The target was bacterial pyridoxamine 5'-phosphate oxidase.

Target sequence: MIKDKHMPALQGMFPSWITSCSSDGEPNTTVISQIWYVDENHVALSFQFFNKTKKNISENPYAYATISDPSTLKQYNLELKFDHEETEGELFDEMDMKLQAIASMTGMTGIFKLRAADVYKVISISE

Starting minibinder sequence (67 residues): SDAELRARVQQRLAEAFTRLLERGQPASAFVKELRAEARRYGWSYERIMRVALPVFARVEAEFRRRQ

Computed backbone of the complex, before any changes:
């Protein structure tokens, strides 16, 4: 599913948009803090705050994300299905390390804490 | 075809959602339209939601640019 051409947009450095909706169909679109490659069929998302997206996903696991290649500005649209959440382990530790590295480069060491790595299955990618 | 039906449903939802946003109406007013569309074709709520999500994303992005 995920190809080499998509990889620049999955480096966690550039904010992305995610759209979800409640079980009643009420939509919500917000900025994702980070989106990272996991494998050819999965990505991991992080959120810094409690938000409507996490509530919506608990009621309806489908979401739609728009990600951007920061060098070419090419956009990709991902249809996503929530799979599971990780609060510890290799993926979580790697994501937290990347978060802390970003915080260090921007002079904000120790300010941000990774709450969870939310793993989503990539159902489709379009332009 | 299924692709043509999906596109037609998405166009109707886009028009309805755009009108909702332009009139400042609550999202609850749109829930009835989603459910009616699902019933019209015998679609599950999961199916109509998957069809609708890209529409919500596109329409909201366009609306934000106008603000």
């Amino acid at each position: 599913m995920i190809k080499d051409k998509h990889m620049p947009a999955l480096q966690g450095m550039f904010p992305s948009w995610i759209t979800s909706c409640s079980s009643d169909g009420e939509p919500n679109t917000t900025v994702i803090s980070q989106i990272w490659y996991v494998d050819e069929n999965h990505v991991a998302l992080s959120f810094q705050f409690f938000n409507k997206t996490k509530k919506n996903i608990s009621e309806n696991p489908y979401a739609y994300a728009t990600i951007s290649d920061p060098s070419t500005l090419k956009q990709y649209n991902l249809e996503l299905k929530f799979d599971h959440e990780e609060t510890e382990g290799e993926l979580f530790d790697e994501m937290d390390m990347k978060l802390q590295a970003i915080a260090s480069m921007t002079g904000m060491t120790g300010i941000f804490k990774l709450r969870a790595a939310d793993v989503y299955k990539v159902i489709s990618i379009s332009e | 075809s299924d692709a043509e039906l999906r596109a037609r449903v998405q166009q109707r939802l886009a028009e309805a959602f755009t009108r909702l946003l332009e009139r400042g109406q609550p999202a609850s007013a749109f829930v009835k339209e989603l459910r009616a569309e699902a019933r019209r074709y015998g679609w599950s709520y999961e199916r109509i939601m998957r069809v609708a999500l890209p529409v919500f994303a596109r329409v909201e992005a366009e609306f934000r640019r106008r603000q």

All structures and binding effects described here were computed, and none was measured.

The first candidate carried p.Leu53Lys, which at first pass was predicted to hurt binding. The mutation replaced a hydrophobic side chain in helix 3 of the binder with a flexible, positively charged one. Neither the starting design nor the variant could be placed reliably on the target, so no contact explained the decline. The starting design remained the best design so far.

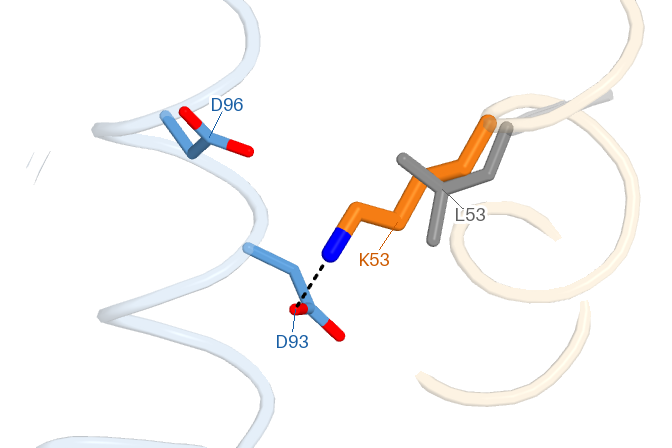
The p.Leu53Lys site near target Asp93 and Asp96, with the old binder laid onto the new pose (old side chain gray, new side chain orange, target residues blue). Dashes in these pictures mark polar contacts in a single prediction; the description keeps to bonds found in a majority of the models.

Predicted affinity for the p.Glu60Lys variant went down. This mutation reversed a charge farther along helix 3. The binding mode was uncertain with either residue, so the loss could not be assigned to any charge pairing, and the binder kept Glu60.

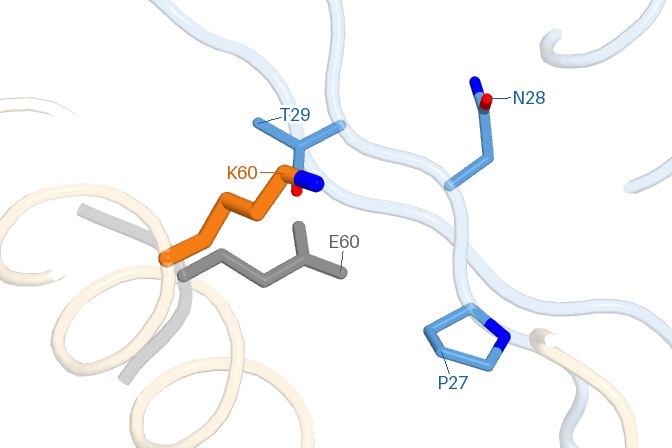
The p.Glu60Lys site with target Pro27, Asn28 and Thr29.

For p.Arg50Ser, the computed affinity marked a decline from the best design so far. A long, cationic side chain in helix 3 became a small, polar one. No dependable pose emerged, and the mutation was dropped.

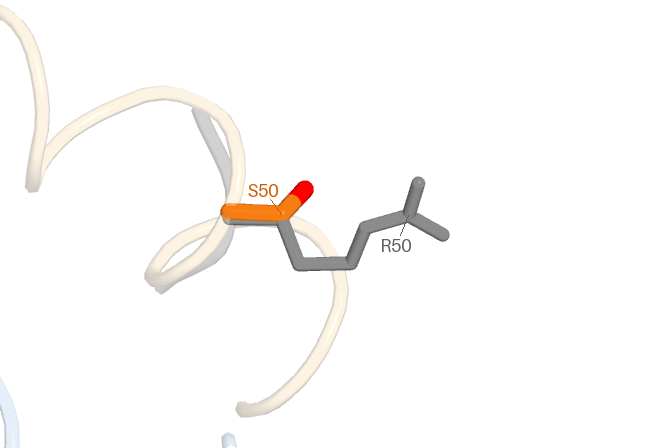
The p.Arg50Ser site, with the old binder laid onto the new pose and no target residue close enough to be drawn.

With p.Arg50Val and p.Ala57Thr together, the modelled interface was likely worse than that of the best design so far. Both mutations put β-branched residues into helix 3. Such residues generally suit helices less well than arginine or alanine, but the pose remained unresolved and the two effects could not be separated. Neither was kept.

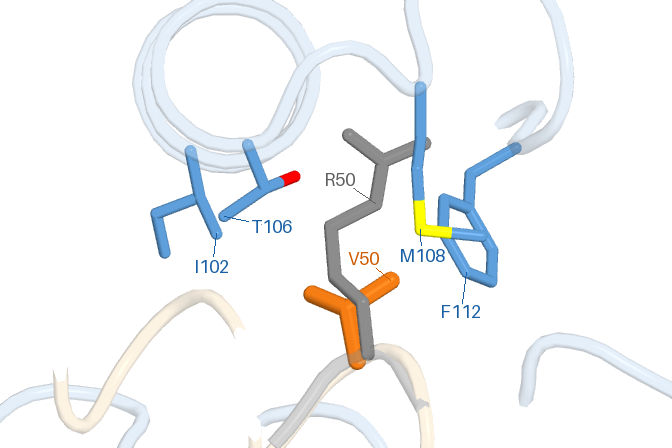
The p.Arg50Val site near target Ile102, Thr106, Met108 and Phe112, with the old binder laid onto the new pose.

The candidate combining p.Arg50Ile and p.Glu60Arg was predicted to lose affinity. It removed a positive charge from one part of helix 3 and introduced one at another, in place of an acid. There were again no trustworthy contacts to interpret, and the starting design was retained.

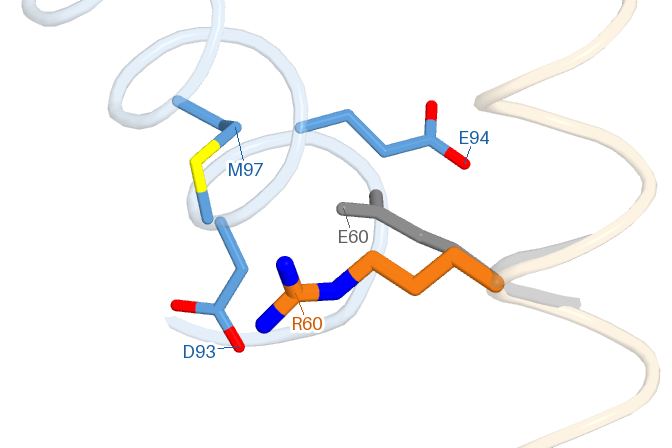
The p.Glu60Arg site near target Asp93, Glu94 and Met97, with the old binder laid onto the new pose.

When placed in the best design so far, p.Ala27Val and p.Leu53Phe together seemed unfavorable to predicted binding. They enlarged hydrophobic side chains in helices 2 and 3, respectively, without settling the binder on a defined site. The pair was not carried forward.

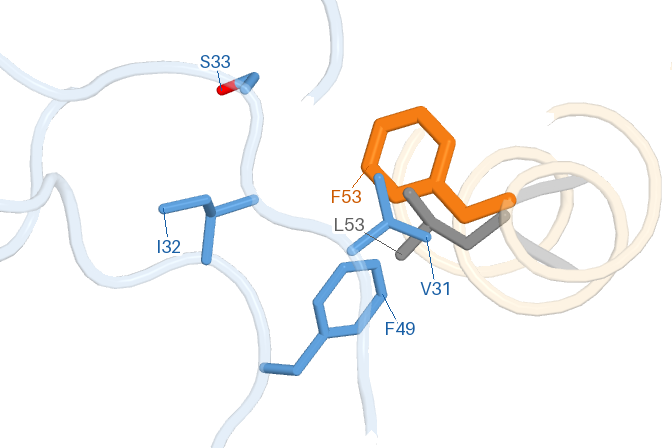
The p.Leu53Phe site near target Val31, Ile32, Ser33 and Phe49, with the old binder laid onto the new pose.

On a first reading, p.Arg12Lys with p.Ala52Tyr was predicted to help binding greatly. The binder now took a well-defined pose, with helix 3 against a surface formed largely by target strands. In that helix, the new Tyr52 lay against target Cys21 and Gly25 and formed a hydrogen bond with the Gly25 backbone. Glycine leaves the main chain exposed, which can give an aromatic ring a surface to cover that alanine would scarcely reach. Binder Lys12, in helix 1, made no persistent contact with the target. Tyr52 was therefore the more plausible contributor, although neither mutation was tested alone. Both were carried forward in the new best design so far.

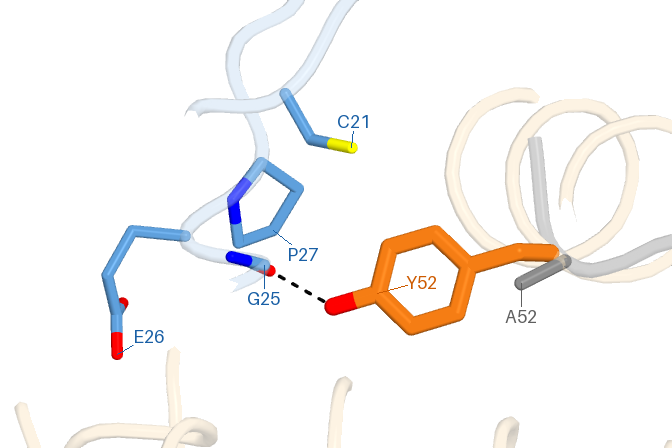
The p.Ala52Tyr site with target Cys21, Gly25, Glu26 and Pro27.

Predicted affinity for the p.Tyr45Phe variant fell sharply. Binder Tyr45, in helix 3, had rested against target Asn60 and Tyr62 and hydrogen-bonded to Asn60, a loop residue. Phenylalanine preserved the packing but could not form the bond. Because the two side chains differ only by a hydroxyl group, the result suggested that this polar contact was an important anchor. Tyr45 was retained.

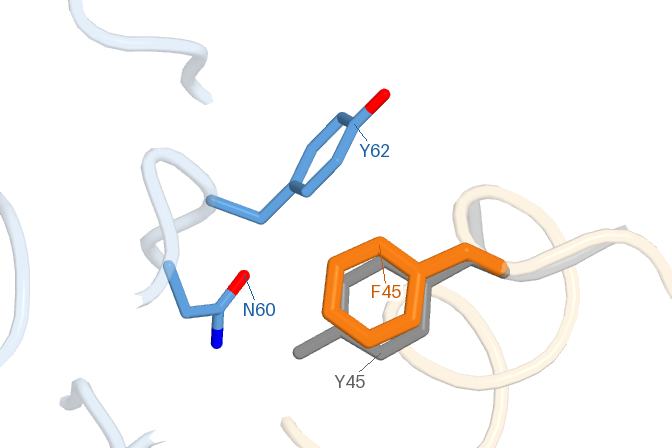
The p.Tyr45Phe site with target Asn60 and Tyr62.

For p.Leu53Phe, now tested singly, the computed affinity showed a steep decline from the best design so far. Binder Leu53 had sat at the center of the interface, touching target Thr19, Ser20 and Cys21 on one strand and Tyr62 and Ala63 on another. With phenylalanine, the binder no longer had a reliable pose. The larger, rigid ring probably did not fit a space that leucine filled well, and the mutation was rejected.

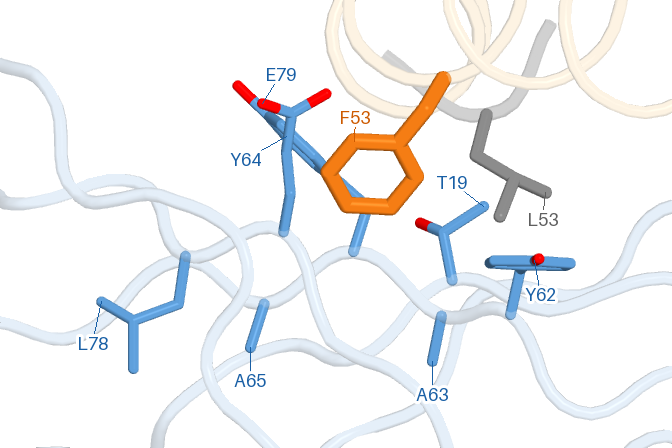
The p.Leu53Phe variant laid onto the earlier design's pose, with target Thr19, Tyr62, Ala63, Tyr64, Ala65, Leu78 and Glu79.

The modelled interface for p.Phe17Val was likely far worse than that of the best design so far. Binder Phe17 had reached from helix 1 to target Pro27, whose ring offers a good partner for an aromatic face. The shorter valine made no lasting target contact, and the surrounding interface rearranged. Binder Leu20 lost target Pro27, binder Ala27 lost its backbone hydrogen bond to target Glu26, and binder Tyr45 lost target Tyr62. New contacts from binder Phe30, Val31 and Leu34 to target Pro27, Glu26 and Gly25, respectively, evidently did not compensate. Phe17 appeared to help set the binder's orientation, and it was kept.

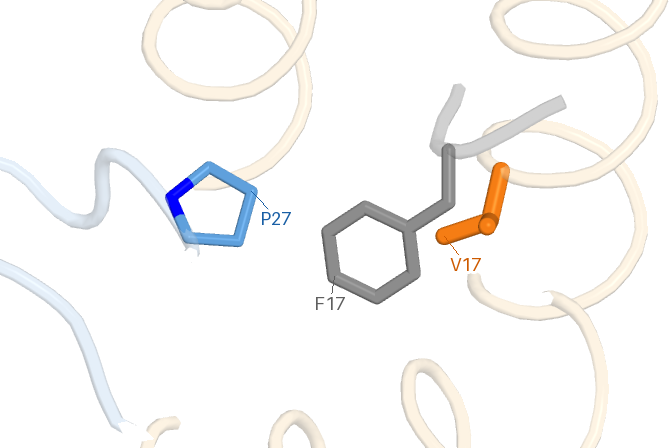
The p.Phe17Val site with target Pro27.

The p.Ala27Val variant of the binder gained predicted affinity. Binder Ala27, in helix 2, had engaged target Glu26 through a backbone hydrogen bond. Valine kept that bond and added packing against Glu26, which neighboring binder Ser28 now also touched. The extra methyl groups may have covered the nonpolar stem of the glutamate. The earlier decline with this mutation had occurred alongside p.Leu53Phe and before a pose was established, so it had said little about valine itself. This candidate became the best design so far.

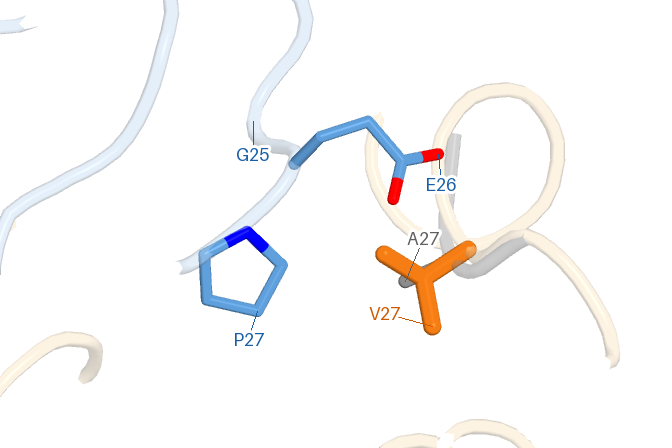
The p.Ala27Val site with target Gly25, Glu26 and Pro27.

Placed in that design, p.Phe56His seemed strongly unfavorable to predicted binding. Binder Phe56, in helix 3, had covered target Thr19, Pro27, Asn28 and Thr29, whereas the histidine variant could not be positioned with confidence. Although several of these target residues are polar, threonine and proline present hydrocarbon surfaces, which the smaller, more polar imidazole probably matched poorly. Phe56 stayed.

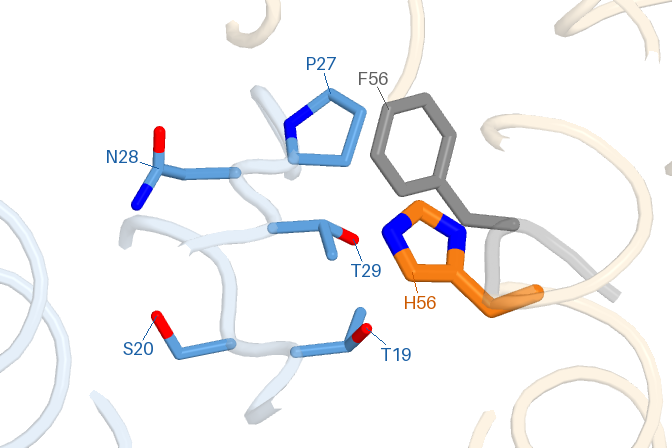
The p.Phe56His variant laid onto the earlier design's pose, with target Thr19, Ser20, Pro27, Asn28 and Thr29.

At first pass, p.Ile48Phe was predicted to help binding. Neither residue at this helix 3 position contacted the target consistently, and elsewhere binder Arg35 lost a hydrogen bond to the backbone of target Ser23. The contacts thus did not explain the gain, and better packing within the binder was only a possibility. The mutation was carried forward in the new best design so far.

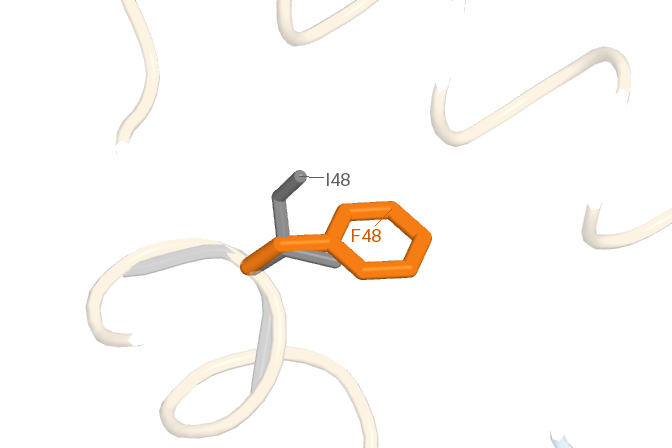
The p.Ile48Phe site, with no target residue close enough to be drawn.

Predicted affinity for the candidate carrying p.Glu46Ile and p.Phe56Trp went down steeply. In helix 3, binder Ile46 still touched target Tyr62 but lacked the hydrogen bond that glutamate had made to it. Binder Trp56 stayed against target Thr19 and Pro27 and gained a hydrogen bond to Thr29, while losing contact with Asn28. Packing was also lost between binder Ser28 and target Asp24, and between binder Arg50 and target Ile123. The missing bond to Tyr62, displacement by the bulky indole, or both could have been responsible. Neither mutation was kept.

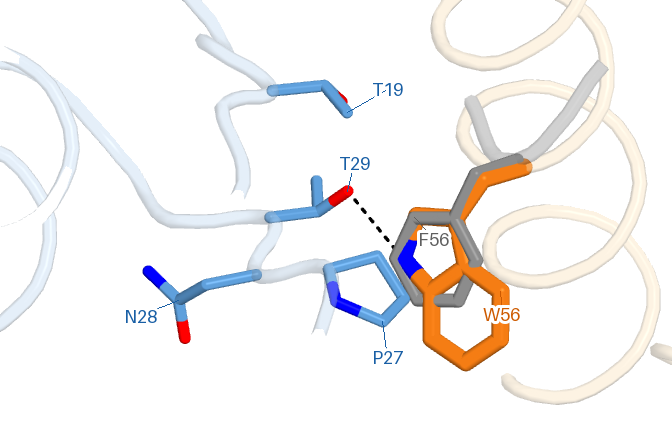
The p.Phe56Trp site with target Thr19, Pro27, Asn28 and Thr29.

For p.Tyr52Phe, the computed affinity showed no clear departure from the best design so far. Phenylalanine lost the hydrogen bond to the backbone of target Gly25, but still covered Cys21 and Gly25 and also reached Pro27. Binder Phe56 gained a contact with target Thr29. Either the ring supplied most of the benefit at position 52, or the added packing offset the lost bond. The same substitution had been very costly at binder position 45, suggesting that the two tyrosine hydroxyls were not equally important. Tyr52 was retained.

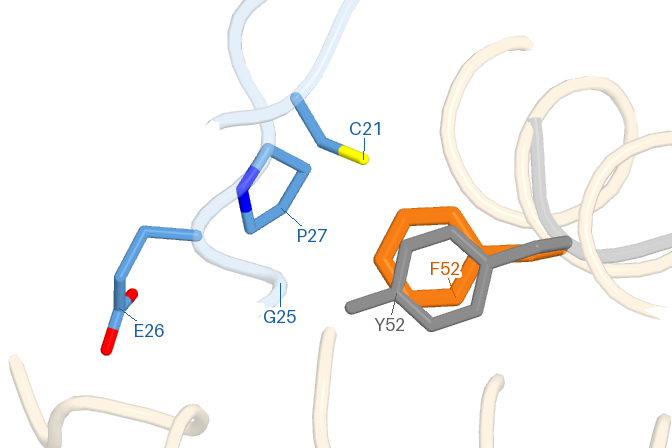
The p.Tyr52Phe site with target Cys21, Gly25, Glu26 and Pro27.

With p.Phe56Tyr and p.Arg64Val, the modelled interface was likely about equal to that of the best design so far. Binder Tyr56 met target Thr19, Pro27 and Asn28 just as phenylalanine had. Near the end of helix 3, binder Val64 gave up the contact that arginine had made with target Trp17. The simplest interpretation was that position 56 tolerated a hydroxyl on its ring and that the Trp17 contact mattered little, although opposing effects could have cancelled. The pair was not adopted.

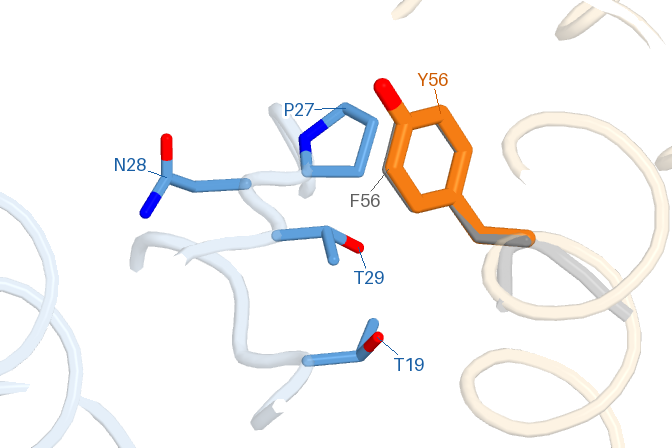
The p.Phe56Tyr site with target Thr19, Pro27, Asn28 and Thr29.

The p.Arg50Tyr variant of the binder roughly kept its predicted affinity. Binder Arg50 had lain along target Glu79 and Ile123 and formed a salt bridge with Glu79. Tyrosine lost the salt bridge but kept both packing partners, added target Tyr62 and Leu80, and hydrogen-bonded to the Leu80 backbone. Broader packing and a neutral polar contact appeared to substitute for the charge pair without improving on it, and Arg50 remained.

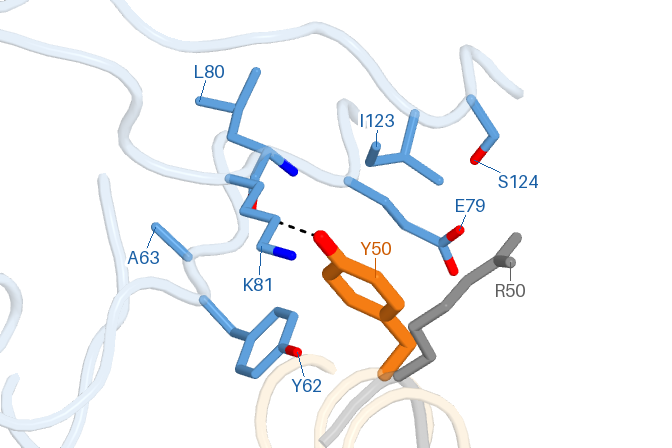
The p.Arg50Tyr site with target Tyr62, Ala63, Glu79, Leu80, Lys81, Ile123 and Ser124.

The best design overall carried p.Arg12Lys, p.Ala27Val, p.Ile48Phe and p.Ala52Tyr. It was predicted to bind far better than the starting design, and its interface was modelled with confidence.

Final minibinder sequence: SDAELRARVQQKLAEAFTRLLERGQPVSAFVKELRAEARRYGWSYERFMRVYLPVFARVEAEFRRRQ

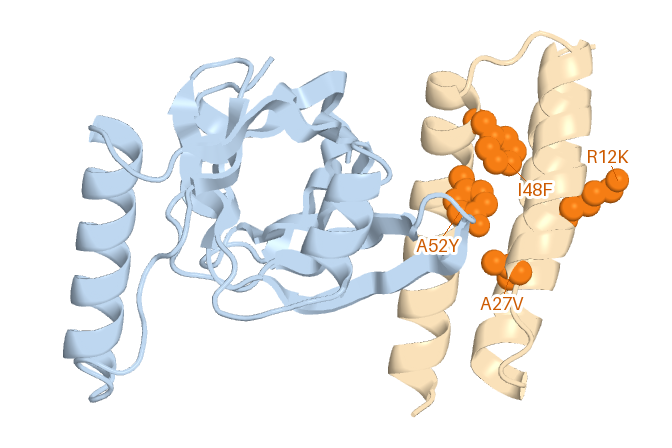
The whole final complex, with the target in pale blue, the binder in pale orange and the side chains that differ from the start as orange spheres.

Taken together, the predictions favored a binder that laid helix 3 across the target strands bearing Thr19 to Cys21, Gly25 to Thr29 and Tyr62 to Tyr64. At the center of that helix, they favored leucine at position 53, flanked by six-membered aromatic rings: tyrosine or phenylalanine at 52, and phenylalanine, or probably tyrosine, at 56. Binder position 45 called for a tyrosine able to hydrogen-bond to target Asn60, with binder Glu46 bonding to target Tyr62 beside it. The other helices contributed phenylalanine at 17, against target Pro27, and valine at 27, against target Glu26. Phenylalanine was also preferred at binder position 48, for reasons the contacts did not reveal, while position 50 accepted either arginine or tyrosine. The predictions disfavored phenylalanine at binder position 53, histidine at 56, shortening Phe17 to valine, removing the Tyr45 hydroxyl, and combining isoleucine at 46 with tryptophan at 56.